Changing a nanobody against flagellar FliJ

The target was the flagellar FliJ protein from Nevskiaceae: MNARSTRLQPLQQLASLREDEALRSLAGSERQAAEQAARLRELQRYIEDYSNAMPAQATPALLGNRHAFLARLREAEAYQRRAVEQAQASSEVERARYLLKRRDSGTLEQLAASYRAQERAQAERRSQKELDEIALRRAPTPL

The starting nanobody, numbered sequentially along its chain, was: QVQLVESGGGLVQPGRSLRLSCAASGYIGSLYVSAWYRQAPGKQRELVASIISFGITNYADSVKGRFTISRDNGKNTVYLQMNSLKPEDTAVYYCNVGAGRYWGQGTQVTVSS

Computed backbone of the complex, before any changes:
């Protein structure tokens, strides 16, 4: 007869695999979010540097070209901000999924540990009963 | 850490062409902004061309129509095609990636008779 703790092993293995899959997916989504955030910071730095650079000669044509380019950069910034928000939202979803899988694995580990403790206690009671029976048979006769 | 290596500079006659290359030794796929700057003796470094990874380009007025910046994602390399070179294009050309984060050591371009 298989012990209850041994019968849990396939479930523990499955939960561990699912937890590992969720952890890898979370790590990937966190890398994606970090990449999008780095692109945004880089673009913002470029826009700041370009905006602070004043041309030595400020003709109407130069100022117009500069304004048009900055407008395109601000549109790109707005797009990249949305990309960061989307990547961060995806990472939050993956984090929640991972934590649920981690909790499932932990619940199964706690159940398996409880069964092992029960099985060990039963084995200890059996062994002590056998030792008590042996000690009674070998007990010296009182004089 | 990214190291940038420029190449393609040299001495050329006016009207000729050069193609500068900036090869990155580390991963730059997440870096969004690439640019070429130049600095002539006694002058401040000036922006020549920039390219944002989704295709927005900007050029200094003095080079517009003659120079083309491009980026090869597969080769991790930024290029500056310089056509119809003039003596006033003489300068050390520097590659910049990451909006000022990484700089090359520069390559000399001299346009002279």

All structures and binding effects described here came from computation, not measurement.

The first round changed Asn58 to Asp in the binder's CDR2 loop. Modelled with the target, the variant was seemingly a weaker binder. Asn58 had rested against the target's Phe69, whereas the variant could not be placed reliably. Since Asp is similar in size, the likely cost was a charge beside a nonpolar ring.

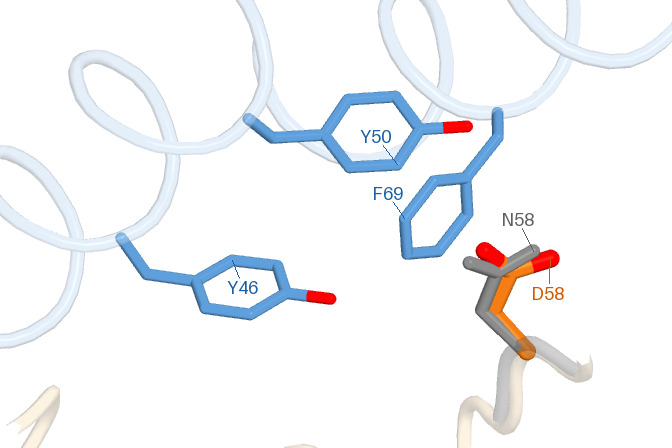
Asn58 to Asp overlaid on the earlier pose, with the old side chain gray, the new one orange, and target Tyr46, Tyr50 and Phe69 blue. Dashes in these pictures mark polar contacts in a single prediction; the description keeps to bonds found in a majority of the models.

The second round combined Ile56 to Leu, Thr57 to Ser and Asn58 to Asp. This hurt predicted binding. Ile56 and Asn58 had packed against target Phe69, with Thr57 just brushing it. No dependable complex emerged, and Asp58 alone may have accounted for the loss.

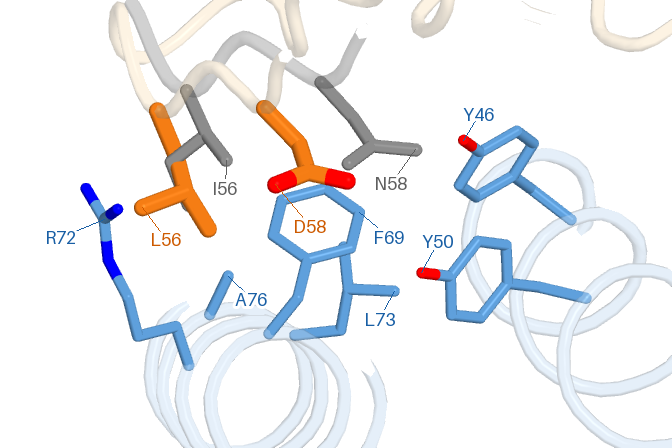
Ile56 to Leu and Asn58 to Asp, with target Phe69, Arg72 and Leu73.

Changing Tyr32 to Arg, Phe54 to Glu and Ile56 to Val greatly weakened predicted affinity. Tyr32, in CDR1, had lain against target Arg39, Glu42 and Leu43, while Phe54 met target Ala76 and Ile56 met Phe69. The new arrangement was uncertain, but Arg32 might have repelled Arg39, and Glu54 put a charge at a nonpolar contact.

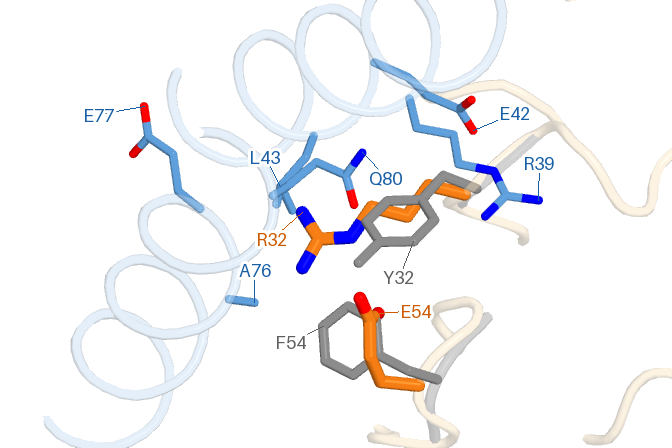
Tyr32 to Arg and Phe54 to Glu on the earlier pose, with target Arg39, Leu43 and Ala76.

The variant with Val33 to Lys, Phe54 to Met and Asn58 to Trp was modelled as a much weaker binder. Val33 had packed against target Glu42 and Tyr46 and hydrogen-bonded to Glu42 through its backbone. A long, charged Lys may not have fitted there, although without a trustworthy structure no single change could be blamed.

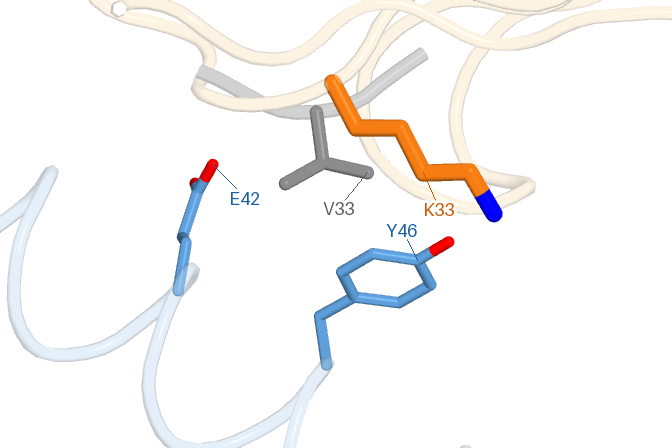
Val33 to Lys, with target Glu42 and Tyr46.

Next came Tyr32 to Ser, Ser50 to Tyr and Ala99 to Val. They hurt computed binding. Ser50 had hydrogen-bonded to target Tyr46, which Ala99 in CDR3 also touched. The new contacts were unresolved, but larger residues could have crowded Tyr46, while Ser32 offered little surface to target Arg39 and Leu43.

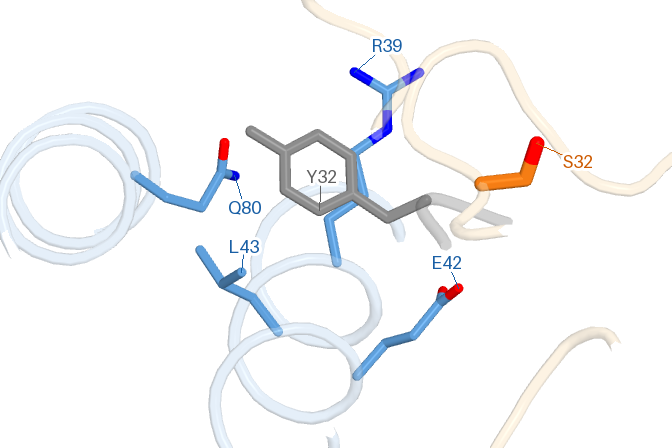
Tyr32 to Ser on the earlier pose, with target Arg39, Glu42 and Leu43.

Pairing Leu31 to Lys with Gly98 to Ser lowered expected affinity. Both original residues had only grazed target Glu42. Although Lys could in principle attract that acid, the variant found no convincing placement, and such faint contacts did not explain the loss.

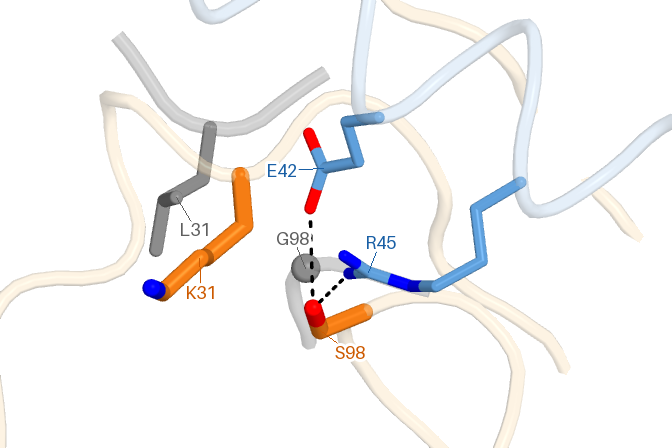
Leu31 to Lys and Gly98 to Ser, with target Glu42 and Arg45.

With Tyr32 to His, Phe54 to Val and Gly98 to Ser, the modelled nanobody seemed about the same as a binder. His32 kept only the contact with target Arg39, and Val54 lost touch with Ala76, but Ser98 gained a hydrogen bond to target Glu42. Gain and losses perhaps cancelled. The starting sequence remained the best design so far.

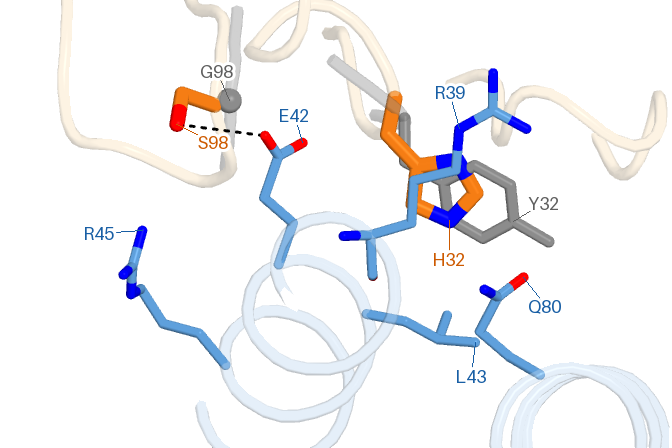
Tyr32 to His and Gly98 to Ser, with target Arg39 and Glu42.

The eighth round introduced Leu31 to Tyr and Ile52 to Val. The pair helped predicted binding and was carried forward. Tyr31 packed against target Glu42, which Leu had scarcely reached, and Val52 preserved the contacts with target Tyr46 and Leu73. Nearby, the binder's Ser30 backbone gained a hydrogen bond to target Arg39, and Tyr32 traded packing against Glu42 for packing and a hydrogen bond with target Gln80. The broad Tyr31 ring plausibly contributed, though neither change was tested alone.

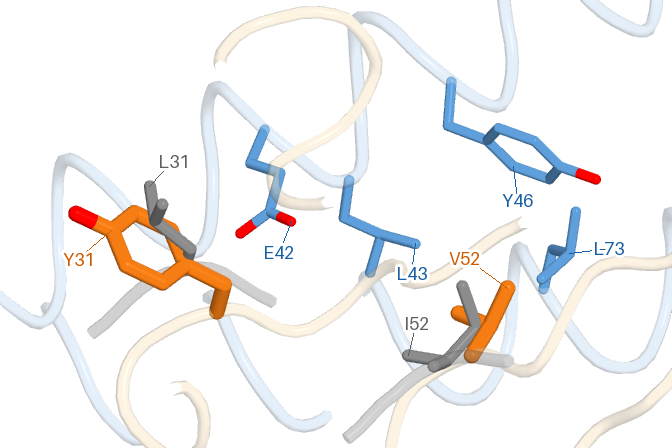
Leu31 to Tyr and Ile52 to Val, with target Glu42, Tyr46 and Leu73.

On that background, Tyr32 to Val improved predicted affinity and was also kept. Val32 gave up target Gln80 but restored packing against Glu42, retaining the backbone hydrogen bond to it and the contacts with Arg39 and Leu43. The binder's Val33 stopped packing against Glu42. A compact nonpolar side chain apparently suited this stretch of helix better than a long aromatic one.

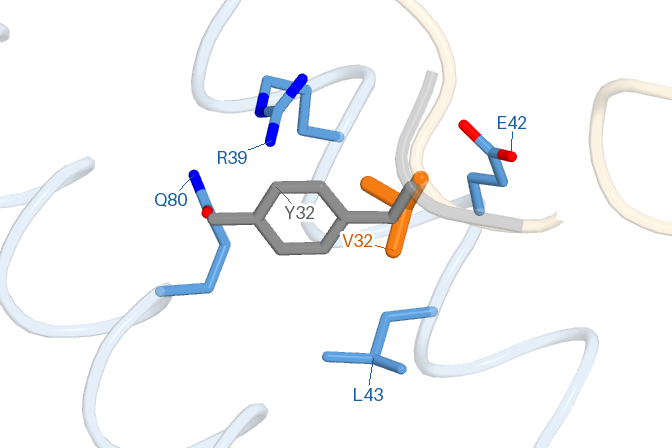
Tyr32 to Val, with target Arg39, Glu42, Leu43 and Gln80.

The variant carrying Val33 to Trp, Phe54 to Trp and Thr57 to Tyr appeared in modelling to bind far more weakly than the best design so far. Val33 had sat against target Tyr46, Phe54 against Ala76 and Tyr79, and Thr57 at the edge of Phe69 and Arg72. Every replacement added bulk, which suggested crowding, but no reliable structure was available to confirm it.

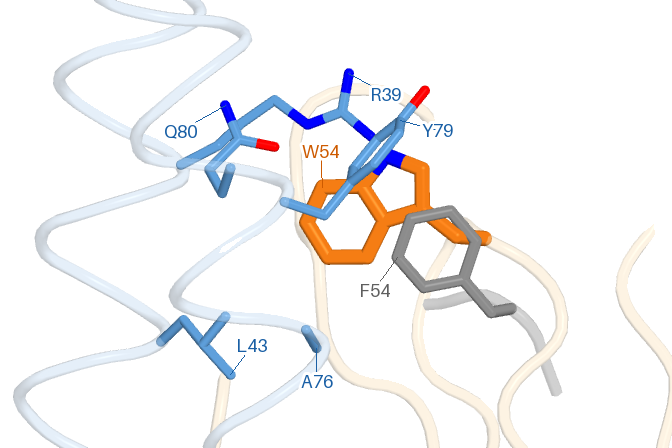
Phe54 to Trp, with target Ala76, Tyr79 and Gln80.

The following round tried Val33 to Pro, Ser50 to Gly and Gly98 to Leu. These badly hurt predicted binding and left the pose undetermined. Proline lacks an amide hydrogen, so it may have broken the backbone bond from position 33 to target Glu42. Gly50 removed the hydroxyl beside target Tyr46, and Leu98 added bulk near Glu42.

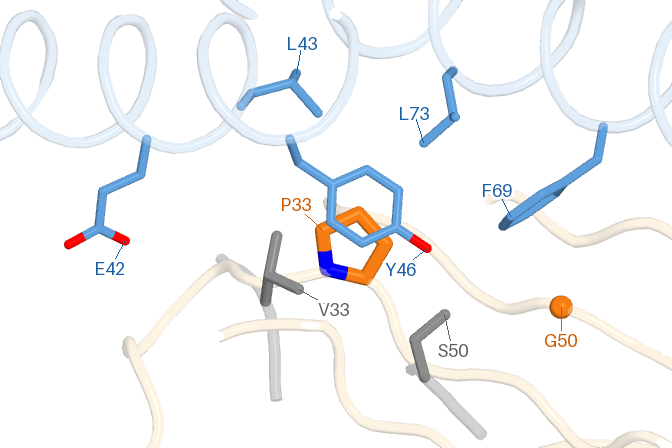
Val33 to Pro and Ser50 to Gly, with target Glu42, Tyr46 and Phe69.

Together, Tyr31 to Arg and Asn58 to Ile sharply reduced computed affinity. Arg31 made no lasting contact where Tyr had met target Glu42, and the binder's Ser50 no longer packed against target Tyr46. Ile58 reached beyond target Phe69 to Arg72 and Leu73, so wider contact at one position did not guarantee a better design.

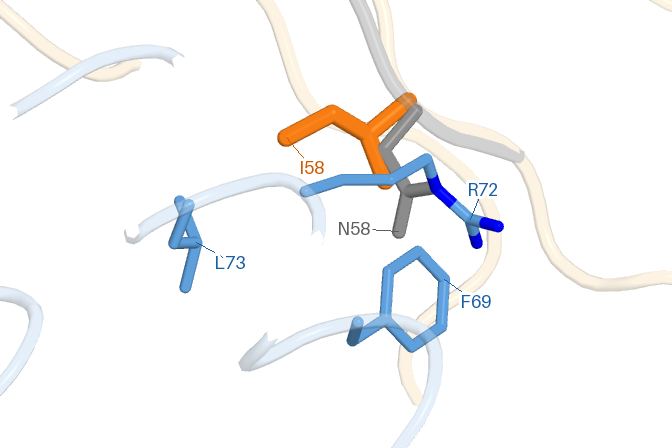
Asn58 to Ile, the old binder overlaid on the new pose, with target Phe69, Arg72 and Leu73.

The Ser50 to Met variant, modelled in the complex, was seemingly a weaker binder. Met50 lay against target Tyr46 and Phe69 but lost the hydrogen bond to Tyr46. The binder's Val52 also lost its contact with Tyr46, although Phe54 gained one with target Gln80. The longer side chain may have disturbed the fit around Tyr46.

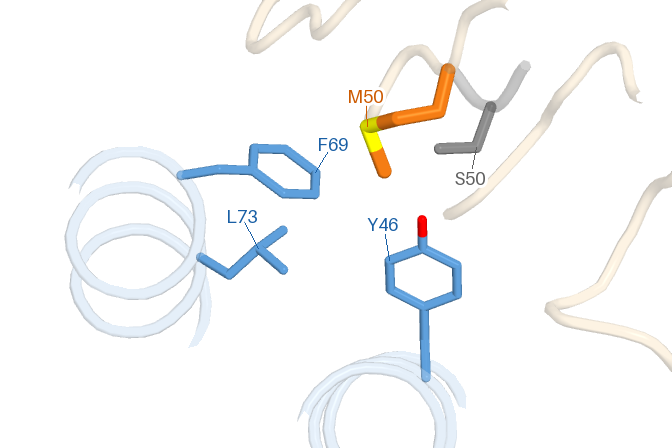
Ser50 to Met, with target Tyr46, Phe69 and Leu73.

Then came Val32 to Lys with Gly98 to His. They severely hurt expected binding, and the complex could not be modelled with confidence. Lys32 would have brought a positive charge beside target Arg39 and Leu43, where Val had fitted, and His98 a ring where Gly had only skimmed target Glu42.

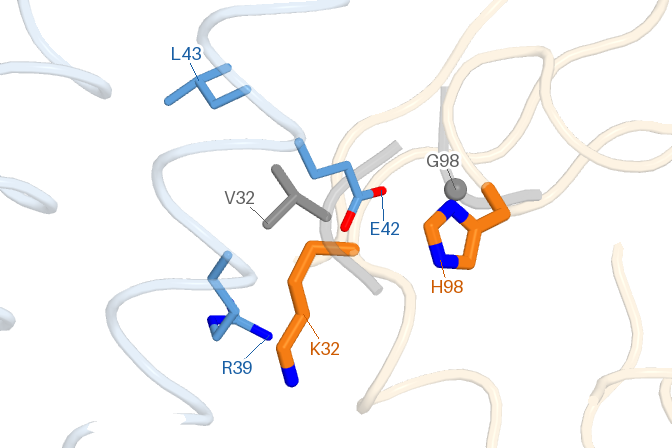
Val32 to Lys and Gly98 to His on the earlier pose, with target Arg39, Glu42 and Leu43.

Combining Ser30 to Asp, Val52 to Tyr and Ser53 to Asn greatly weakened predicted affinity. The Ser30 backbone had bonded to target Arg39, which Ser53 touched lightly, and Val52 had nestled against target Tyr46 and Leu73. Tyr52 was possibly too large for that space, though the variant gave no clear structure.

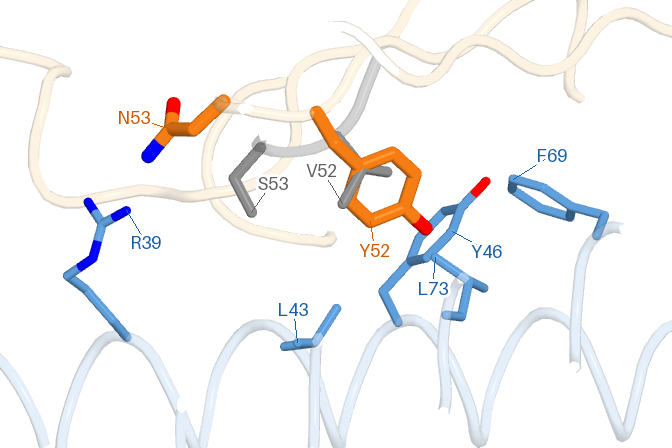
Val52 to Tyr and Ser53 to Asn on the earlier pose, with target Arg39, Tyr46 and Leu73.

The variant with Ser50 to Pro, Gly55 to Asp and Arg101 to Glu was modelled as a stronger binder and became the best design so far. Pro50 packed against target Phe69, giving up Ser's contacts with Tyr46. Asp55, like Gly, made no consistent contact, while Glu101 just reached target Arg45. The binder's Val33 regained packing against target Glu42, framework Leu47 met target Tyr50, and the Thr57 backbone bonded to target Arg72, though Phe54 left target Ala76 and Tyr79. Proline's compact ring or a more complementary charge near Arg45 could have helped, but their effects were not separated.

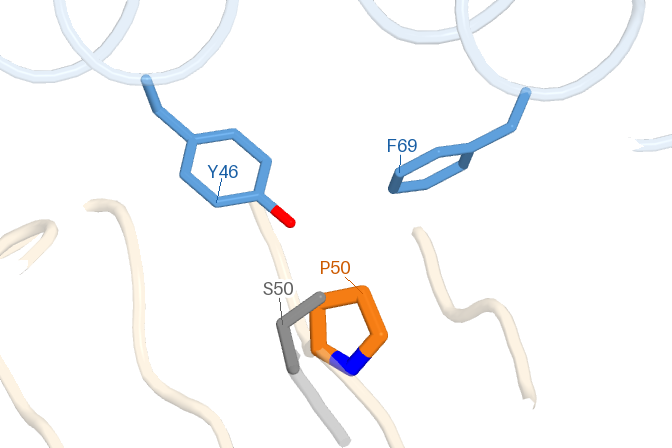
Ser50 to Pro, with target Tyr46 and Phe69.

Another round brought Gly29 to Val, Val33 to Ile and Asn58 to Ser. These greatly hurt predicted binding. Val29 lost Gly's backbone hydrogen bond to target Arg39, and Ser58 kept touching target Phe69 but lost the bond that Asn58 by then made to Asn65. Ile33 retained Val's contacts. Elsewhere, binder Val32 and Leu47 stopped packing against target Glu42 and Tyr50, respectively, and the backbone bond to Arg72 passed from Thr57 to Asp55. The damage seemed spread across the interface.

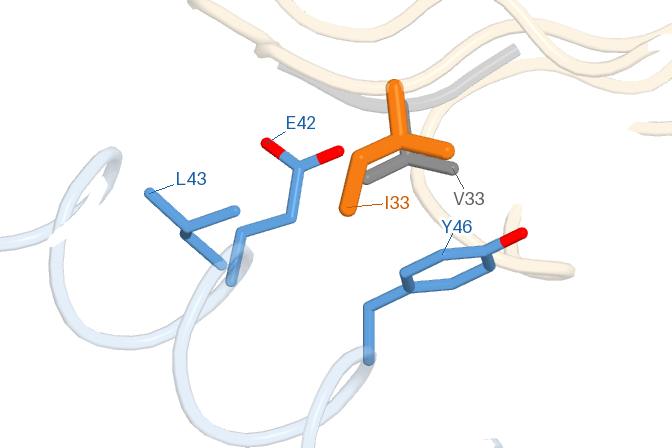
Val33 to Ile, with target Glu42, Leu43 and Tyr46.

The best design overall carried Leu31 to Tyr, Tyr32 to Val, Ser50 to Pro, Ile52 to Val, Gly55 to Asp and Arg101 to Glu. It was predicted to bind far better than the start, with moderate confidence in its interface.

Its sequence was: QVQLVESGGGLVQPGRSLRLSCAASGYIGSYVVSAWYRQAPGKQRELVAPIVSFDITNYADSVKGRFTISRDNGKNTVYLQMNSLKPEDTAVYYCNVGAGEYWGQGTQVTVSS

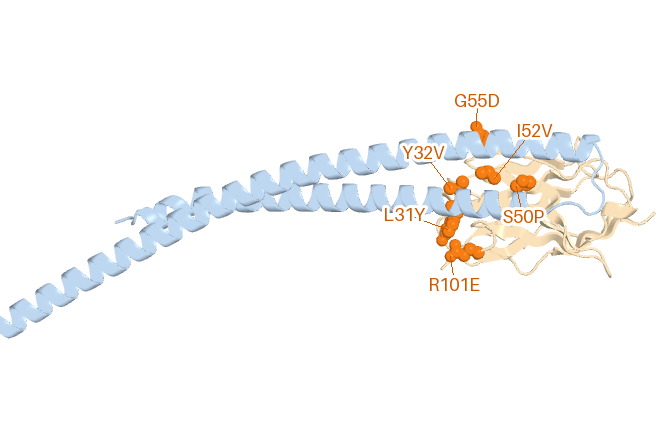
The whole final complex, with the target pale blue, the binder pale orange and the changed side chains as orange spheres.

The predictions favored compact, mostly nonpolar side chains against the target's helices. In CDR1, that meant Val32 and Val33 over target Arg39, Glu42, Leu43 and Tyr46, with their backbones bonded to Glu42 and an aromatic Tyr31 alongside. In CDR2, Pro50, Val52 and Ile56 covered target Tyr46, Phe69, Arg72 and Leu73, and the neutral amide of Asn58 bridged Phe69 and Asn65. The backbones of Gly29, Thr57 and Gly98 bonded to target Arg39, Arg72 and Arg45, respectively. The small Ala99 met target Tyr46, and framework Leu47 and Lys64 met target Tyr50 and Asn65.

The predictions most directly disfavored Asp at binder position 58 and Met at 50, each tested alone. On the less certain evidence of combined changes, they also favored keeping Val33 and Asn58, and avoiding positive charge at positions 31 to 33 and large rings at 33, 50 and 52.